Side-chain substitutions in a minibinder against a streptococcal DUF1642 protein

The starting design is a 69-residue minibinder that lays two helices against a mostly helical patch of its target, a DUF1642 domain-containing protein from Streptococcus. All structures and binding changes described here are computed predictions, unconfirmed by measurement.

Target sequence: MFLQDLEQLDEPETVKIPQMVADWIDVCKDNLAIGLYTAMNPDFLKQWNKNDELICWIRKISNQELFARAWLGGYEVEQEKRYKIYIKSTGQDLFNNKGNLRFMYKVHADNTGFFFTKSELEENSLGWVFDCPGIEIEEVKE

Starting design: SEAEAAEARLRMEVFRAIFNVLYDLEVDSPSDIESIRRIVKAVFPKVTDAMFDEVAAMARRKVREERNQ

Co-folded model of the target and the binder:
Amino acid sequence: MFLQDLEQLDEPETVKIPQMVADWIDVCKDNLAIGLYTAMNPDFLKQWNKNDELICWIRKISNQELFARAWLGGYEVEQEKRYKIYIKSTGQDLFNNKGNLRFMYKVHADNTGFFFTKSELEENSLGWVFDCPGIEIEEVKE
Amino acid sequence: SEAEAAEARLRMEVFRAIFNVLYDLEVDSPSDIESIRRIVKAVFPKVTDAMFDEVAAMARRKVREERNQ
Repeated sequence: MFLQDLEQLDEPETVKIPQMVADWIDVCKDNLAIGLYTAMNPDFLKQWNKNDELICWIRKISNQELFARAWLGGYEVEQEKRYKIYIKSTGQDLFNNKGNLRFMYKVHADNTGFFFTKSELEENSLGWVFDCPGIEIEEVKE
Repeated sequence: SEAEAAEARLRMEVFRAIFNVLYDLEVDSPSDIESIRRIVKAVFPKVTDAMFDEVAAMARRKVREERNQ
């Protein structure tokens, strides 16, 4: 056995997972055997994840391997992409005014109020902006 | 009533979940039962400790019956 081969076998890889997967691991990981069983059990998954996002993610074979590696070896949570959304014809930007989302002309607004994740848009019934030809969506570079 | 039907559905779903864990994993220890309790209460937030105890007892009885057939 070569020392170089041992080092490669032991080298950790950083695993990145979505926040919802991290939340599910936190629910399940107190007891390894019981937690792993429940984590893949449809009765528990269906009840925990009512919008099917977790179920769809975990059904992919590559994600099941990633899930297991994250559980046992630790992980980093993926930063959700953020977007600016505006109406092409008017130039009005979507803005979060203290929890009230509306399109408005950008005058003196704080930059953070104009940035949204897909999850935030969907929670506010604005998921349609991704499929609307009159809307421009720009990914905010971090 | 809608409330009674909702509770019955909840009890049935919780029973099935607990039964599957007990049957598939051959759970033996009190610490394993406590791990199941914590997960069930997290996943089914309307479940109380009293409901868990009642439903889990029924599930354990059913597991024994299924294995003795």

On the binder's first helix, R16 forms a salt bridge with target D43, A17 touches target F44, and N20, V21, D24 and L25 gather around target Y37. On the second, D32, S35 and I36 cover target N31 and I34, R38 pairs with target D30, and I39, V40 and V43 lie against target F44. The binder's own F44, in the following loop, meets target Q47. Each new design is made from, and compared with, the best one so far, called the template.

The first design is A17→P/V21→T. Both original residues touch target F44, and V21 also touches target Y37. For binding to the target, the pair is predicted to be beneficial, and it enters the template. P17 reaches target D43 as well as F44, while T21 keeps only target Y37. The two F44 rings now meet, although binder N20 loses its hydrogen bond to target D43. Proline usually strains a helix, but here the pair may let the surfaces settle together differently.

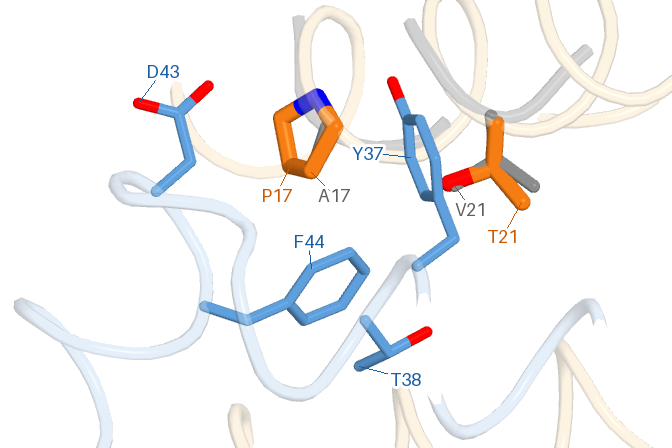
A17→P/V21→T near target Y37, D43 and F44, with old side chains gray, new ones orange and target residues blue. Each close-up shows one of several predicted models, with close polar atoms joined by dashes; the text counts only contacts that most of the models share.

Next comes N20→H/F44→W. Binder N20 makes a backbone hydrogen bond with target Y37, and binder F44 rests against target F44 and Q47. Taken together, the substitutions appear to favor binding in the model, and both are kept. H20 preserves the backbone bond, while W44 keeps both contacts and adds a hydrogen bond to target Q47. Tryptophan's larger ring and NH donor offer a plausible reason, though this design cannot separate the two changes.

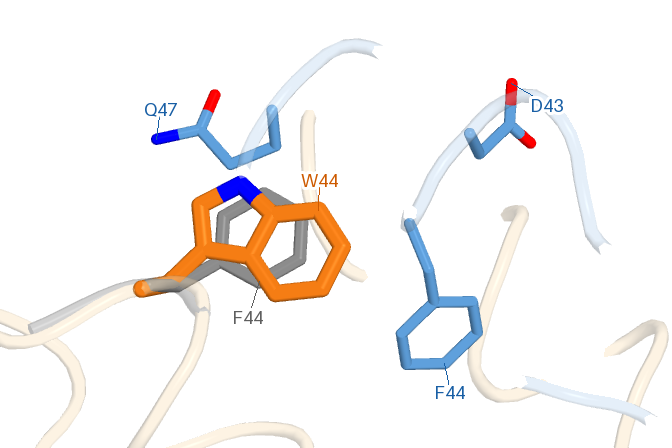
Binder F44→W beside target D43, F44 and Q47.

In L25→A/A42→V, the leucine lies against target I34 and Y37, and the alanine only grazes target V27 and W48. With this pair, the binder is expected to bind far less avidly, so the template stands. No reliable bound structure emerges. Shortening L25 probably removes useful hydrophobic contact, but the valine may also contribute.

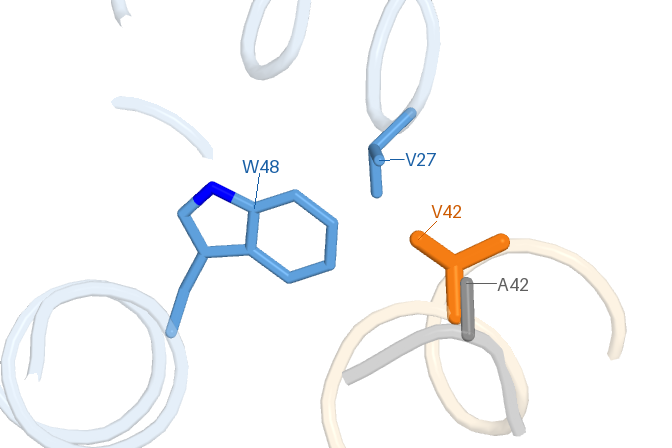
A42→V overlaid on the template near target V27 and W48.

H20→V/I36→E changes the histidine bonded to target Y37 and an isoleucine touching target I34. When placed in the template, the pair shifts predicted binding very unfavorably and is dropped. The new contacts are uncertain. A carboxylate would be costly to bury against target I34, and valine is a modest helix former, so either could be responsible.

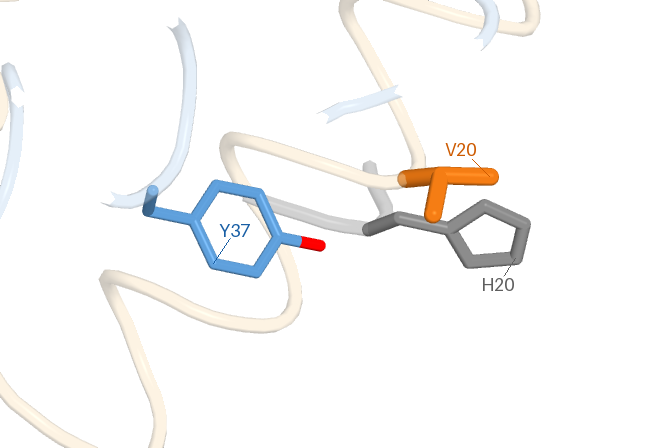
H20→V overlaid on the template near target Y37.

D24→L replaces an aspartate that both touches target Y37 and hydrogen-bonds to it. The substitution leaves a much weaker predicted binder, with no dependable placement on the target, and is not kept. Leucine is similar in shape but has no polar group, which suggests that the hydrogen bond matters.

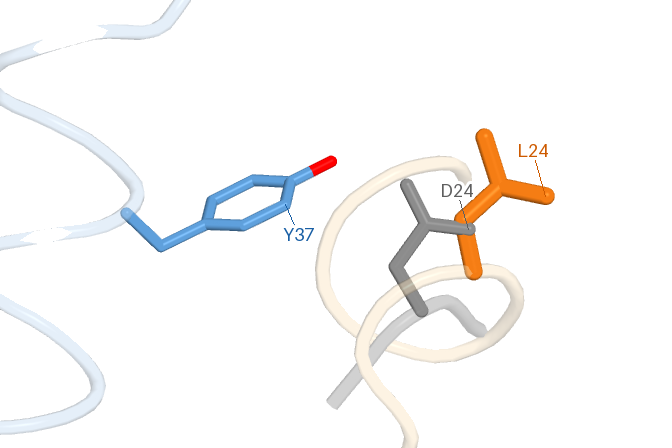
D24→L overlaid on the template near target Y37.

A42→T enlarges the alanine that only just reaches target V27 and W48. For binding to the target, it is computed to be beneficial, and T42 joins the template. Threonine makes fuller contact with both residues, and binder S35 gains contact and a hydrogen bond with target N31. The added bulk seems to fill a small gap. Since valine is about the same size, suspicion for the earlier loss leans toward L25→A.

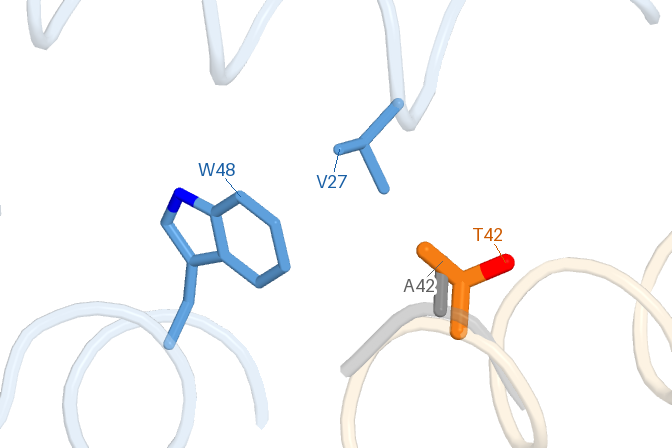
A42→T beside target V27 and W48.

S35→R alters that serine, which bonds to target N31 and nestles against target N31 and I34. Taken on its own, it appears to disfavor modelled binding strongly, and serine stays. The complex cannot be modelled with confidence. Arginine is probably too long for the space and unable to reproduce the short hydrogen bond.

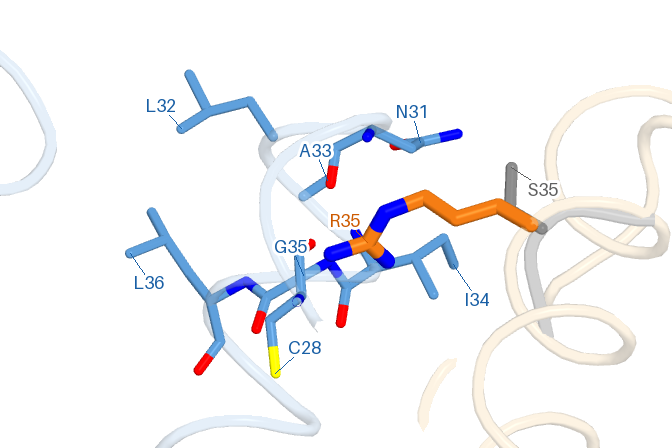
S35→R overlaid on the template near target C28, N31, I34 and G35.

L25→F/I39→L exchanges two hydrophobic residues: L25 covers target I34 and Y37, and I39 contacts target C28, T38 and F44. With these substitutions, the binder is predicted to bind far less avidly, and neither is retained. No trustworthy arrangement is found. Both positions remain nonpolar, so shape presumably matters at one or both.

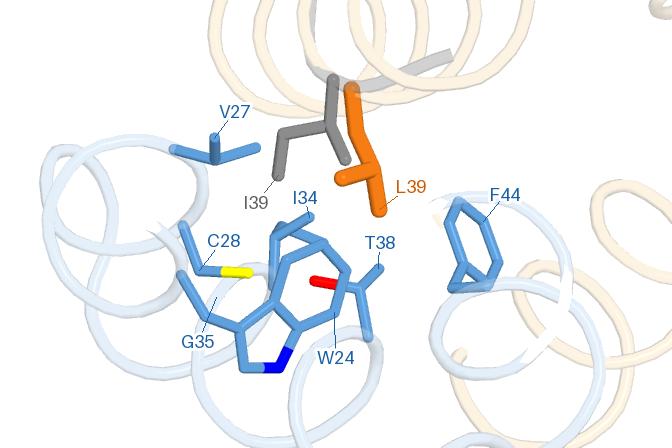
I39→L overlaid on the template near target C28, T38 and F44.

D24→Y/V43→L replaces the aspartate bonded to target Y37 and a valine set among target W24, F44, Q47 and W48. Placed in the template, the pair shifts computed binding sharply for the worse and is discarded. Its binding geometry is unresolved. Tyrosine may be too long to preserve the aspartate's bond, and leucine may crowd the valine's aromatic neighbors.

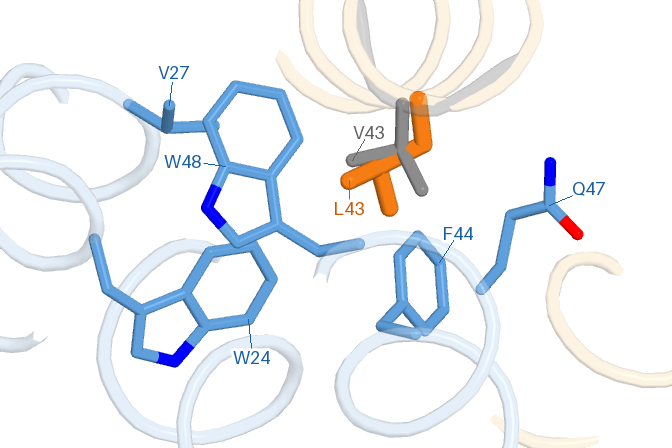
V43→L overlaid on the template near target W24, F44, Q47 and W48.

L25→I/T42→S changes the leucine on target I34 and Y37 and the threonine on target V27 and W48. The result is a far weaker binder by prediction, with no convincing docked structure, and the template is unchanged. Isoleucine moves a branch toward the backbone and serine lacks a methyl group; either might loosen a close fit.

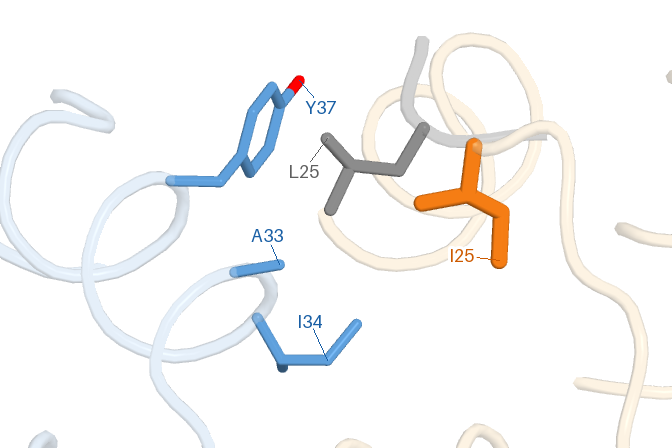
L25→I overlaid on the template near target A33, I34 and Y37.

H20→N/W44→Y revisits the histidine bonded to target Y37 and the tryptophan against target F44 and Q47. For binding, the pair is predicted to be detrimental and is set aside. N20 and Y44 keep those contacts, but binder R38 loses a hydrogen bond that it makes in the template to the backbone of target V27. The local contacts do not explain the decline, though the distant loss hints at altered seating.

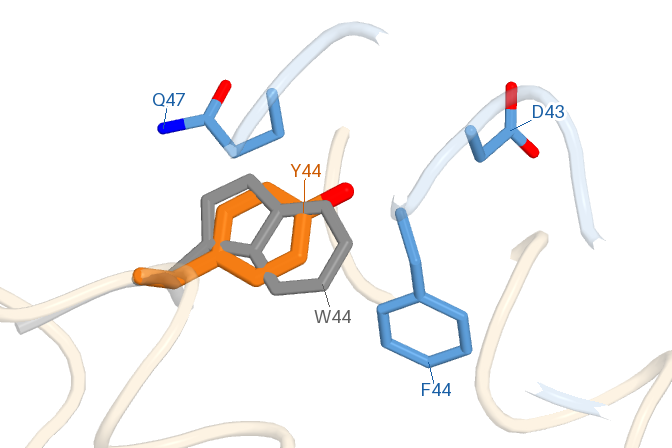
W44→Y beside target D43, F44 and Q47.

In E13→R/I39→T, the glutamate merely brushes target Q47, whereas the isoleucine sits against target C28, T38 and F44. Together the substitutions appear to disfavor computed binding heavily, and both are dropped. The binder's position becomes uncertain. A smaller, more polar residue at the central position 39 is the likelier cause, although it is not tested alone.

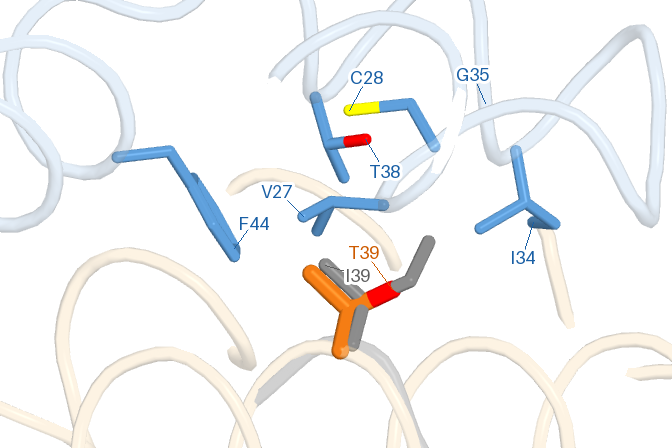
I39→T overlaid on the template near target C28, T38 and F44.

R16→T/H20→L replaces the arginine paired with target D43 and the histidine bonded to target Y37. With both changes, the binder is expected to hold the target much less avidly, so neither is adopted. There is no reliable complex to inspect. Threonine cannot make the salt bridge, which may explain the loss, but leucine could share the blame.

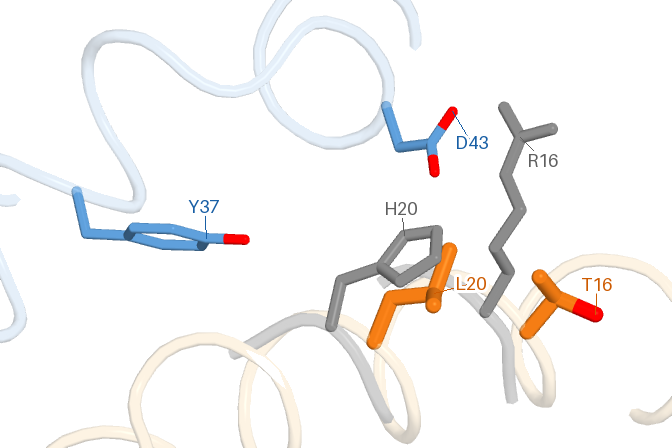
R16→T/H20→L overlaid on the template near target Y37 and D43.

W44→Y now alters only the ring lying against target F44 and Q47. In the template, it shifts predicted binding very unfavorably, and tryptophan remains. Y44 finds no consistent contact, binder S35 parts from target N31, and binder R38 loses its bond to the target V27 backbone. The larger ring may steady the whole second helix. Tyrosine costs less alongside N20, so its effect seems to depend on position 20.

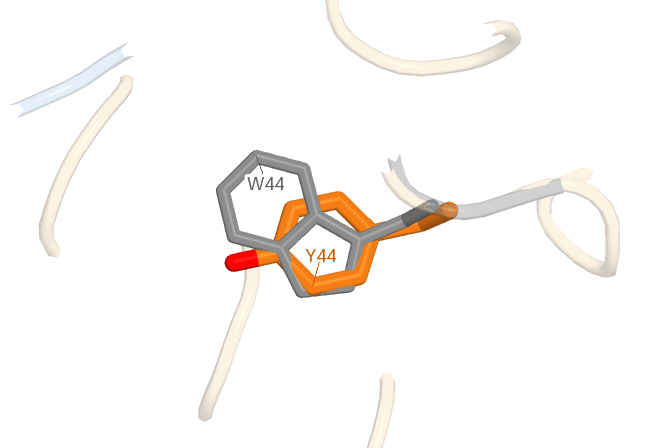
W44→Y, with the template binder overlaid on the new pose and no target residue near enough to draw.

R16→L/V27→I changes the arginine paired with target D43 and a binder loop valine that skims target I34. The pair leaves a much weaker binder in the calculation, without a credible bound orientation, and is rejected. Both designs lacking R16 fare badly, which points to the salt bridge, although each carries a second substitution.

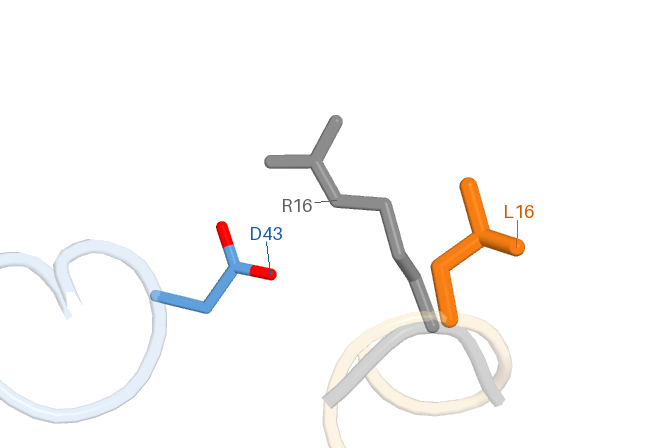
R16→L overlaid on the template near target D43.

P17→A/S35→A replaces the proline on target D43 and F44 and the serine on target N31 and I34. For binding, the pair is predicted to be highly detrimental and is not carried forward. A17 touches only target F44, and A35 touches target N31 without a hydrogen bond. Binder H20 gains a bond to target D43, but R38 loses its bond to target V27 and V43 leaves target F44. Losing the hydroxyl, the proline ring or both may unseat the helices.

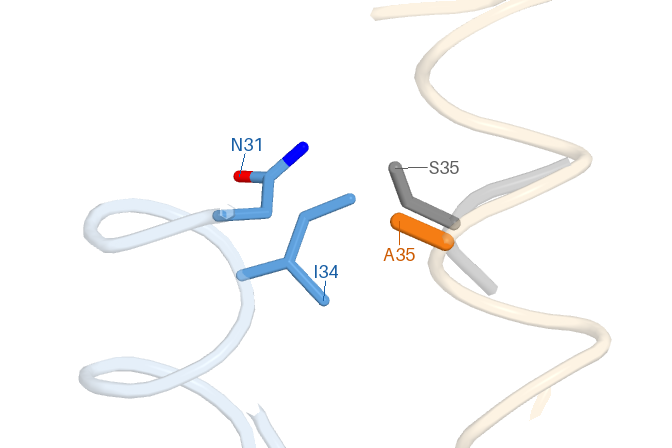
S35→A beside target N31 and I34.

S35→L again changes the serine that bonds to target N31 and adjoins target I34. Taken on its own, it appears to disfavor predicted binding severely, and the template stands. No well-defined complex results. Arginine, alanine and leucine all lack serine's hydroxyl, consistent with a need for a small hydrogen-bonding group here.

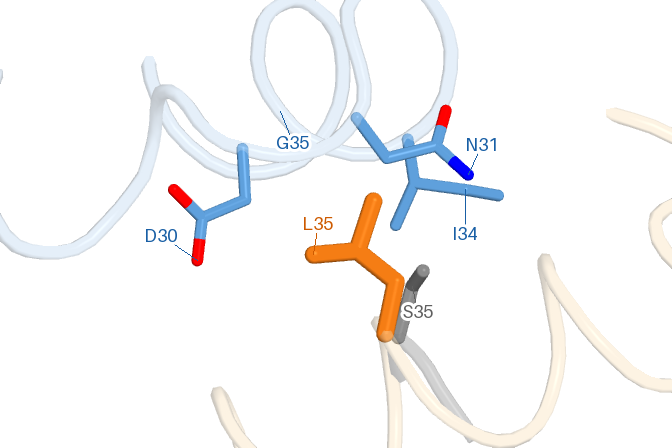
S35→L overlaid on the template near target D30, N31, I34 and G35.

T21→V restores the starting residue where threonine touches target Y37. With it, the model suggests, the binder may well bind less avidly, so T21 stays. Valine touches target F44 as well as Y37, but binder V43 loses target F44 and binder S35 loses its bond to target N31. A local gain thus seems to cost contacts elsewhere, which supports a role for T21 in the first design's improvement.

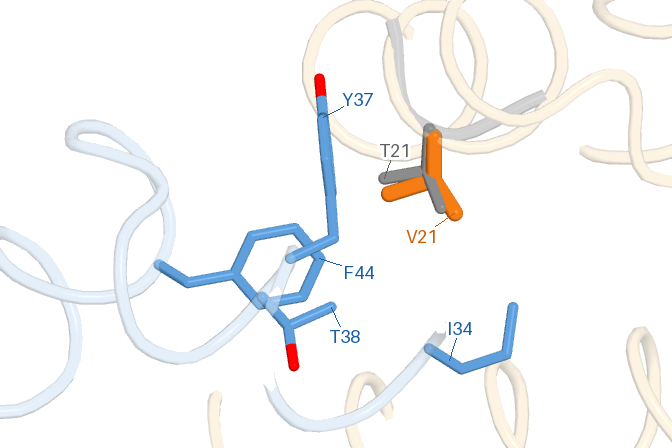
T21→V beside target I34, Y37, T38 and F44.

T42→F puts an aromatic ring where threonine meets target V27 and W48. Placed in the template, it shifts computed binding very unfavorably and is not kept. F42 retains both neighbors and reaches target D23, while binder I39 gains target W24 and V27. These added contacts do not explain the loss; the ring may simply be too large to fit without strain.

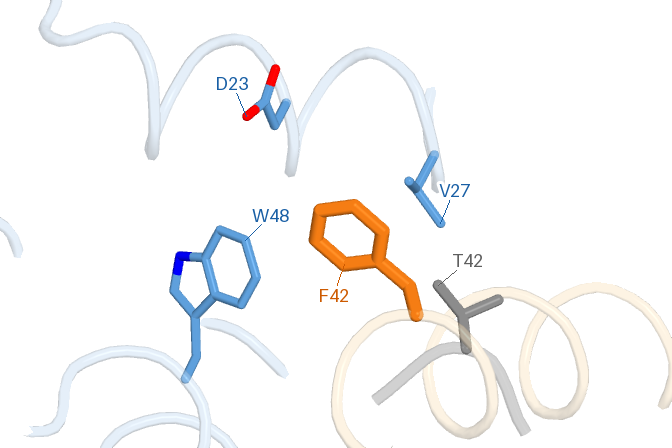
T42→F beside target D23, V27 and W48.

The best design is therefore A17→P/N20→H/V21→T/A42→T/F44→W. It is predicted to bind far better than the starting design, and its interface is modelled with confidence.

Final design: SEAEAAEARLRMEVFRPIFHTLYDLEVDSPSDIESIRRIVKTVWPKVTDAMFDEVAAMARRKVREERNQ

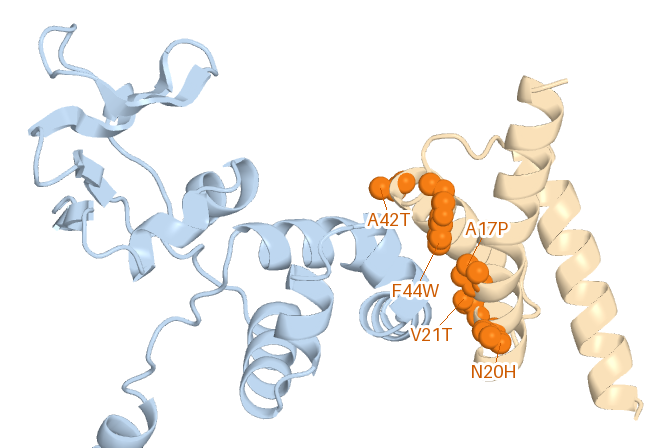
The final complex, with the target pale blue, the binder pale orange and side chains that differ from the start as orange spheres.

Against this target, the predictions favor a closely fitted hydrophobic center. Binder L25 and I36 cover target I34, while I39, V40 and V43 surround target F44, although the evidence for these residues comes only from contacts and paired substitutions. Single substitutions favor threonine at binder position 21 against target Y37, threonine at 42 against target V27 and W48, and tryptophan at 44 against target F44 and Q47. P17 and H20 belong to the best combination, but neither is tested alone.

Around that center, the predictions favor specific polar partners on the binder: aspartate at 24 for target Y37, a small serine at 35 for target N31 and, less certainly, arginines at 16 and 38 for target D43 and D30. They argue against bulk at 35 and 42, a smaller ring at 44, and nonpolar replacements for the hydrogen-bonding residues. Polar or reshaped side chains in the hydrophobic center are probably best avoided too, even when the exchange looks conservative.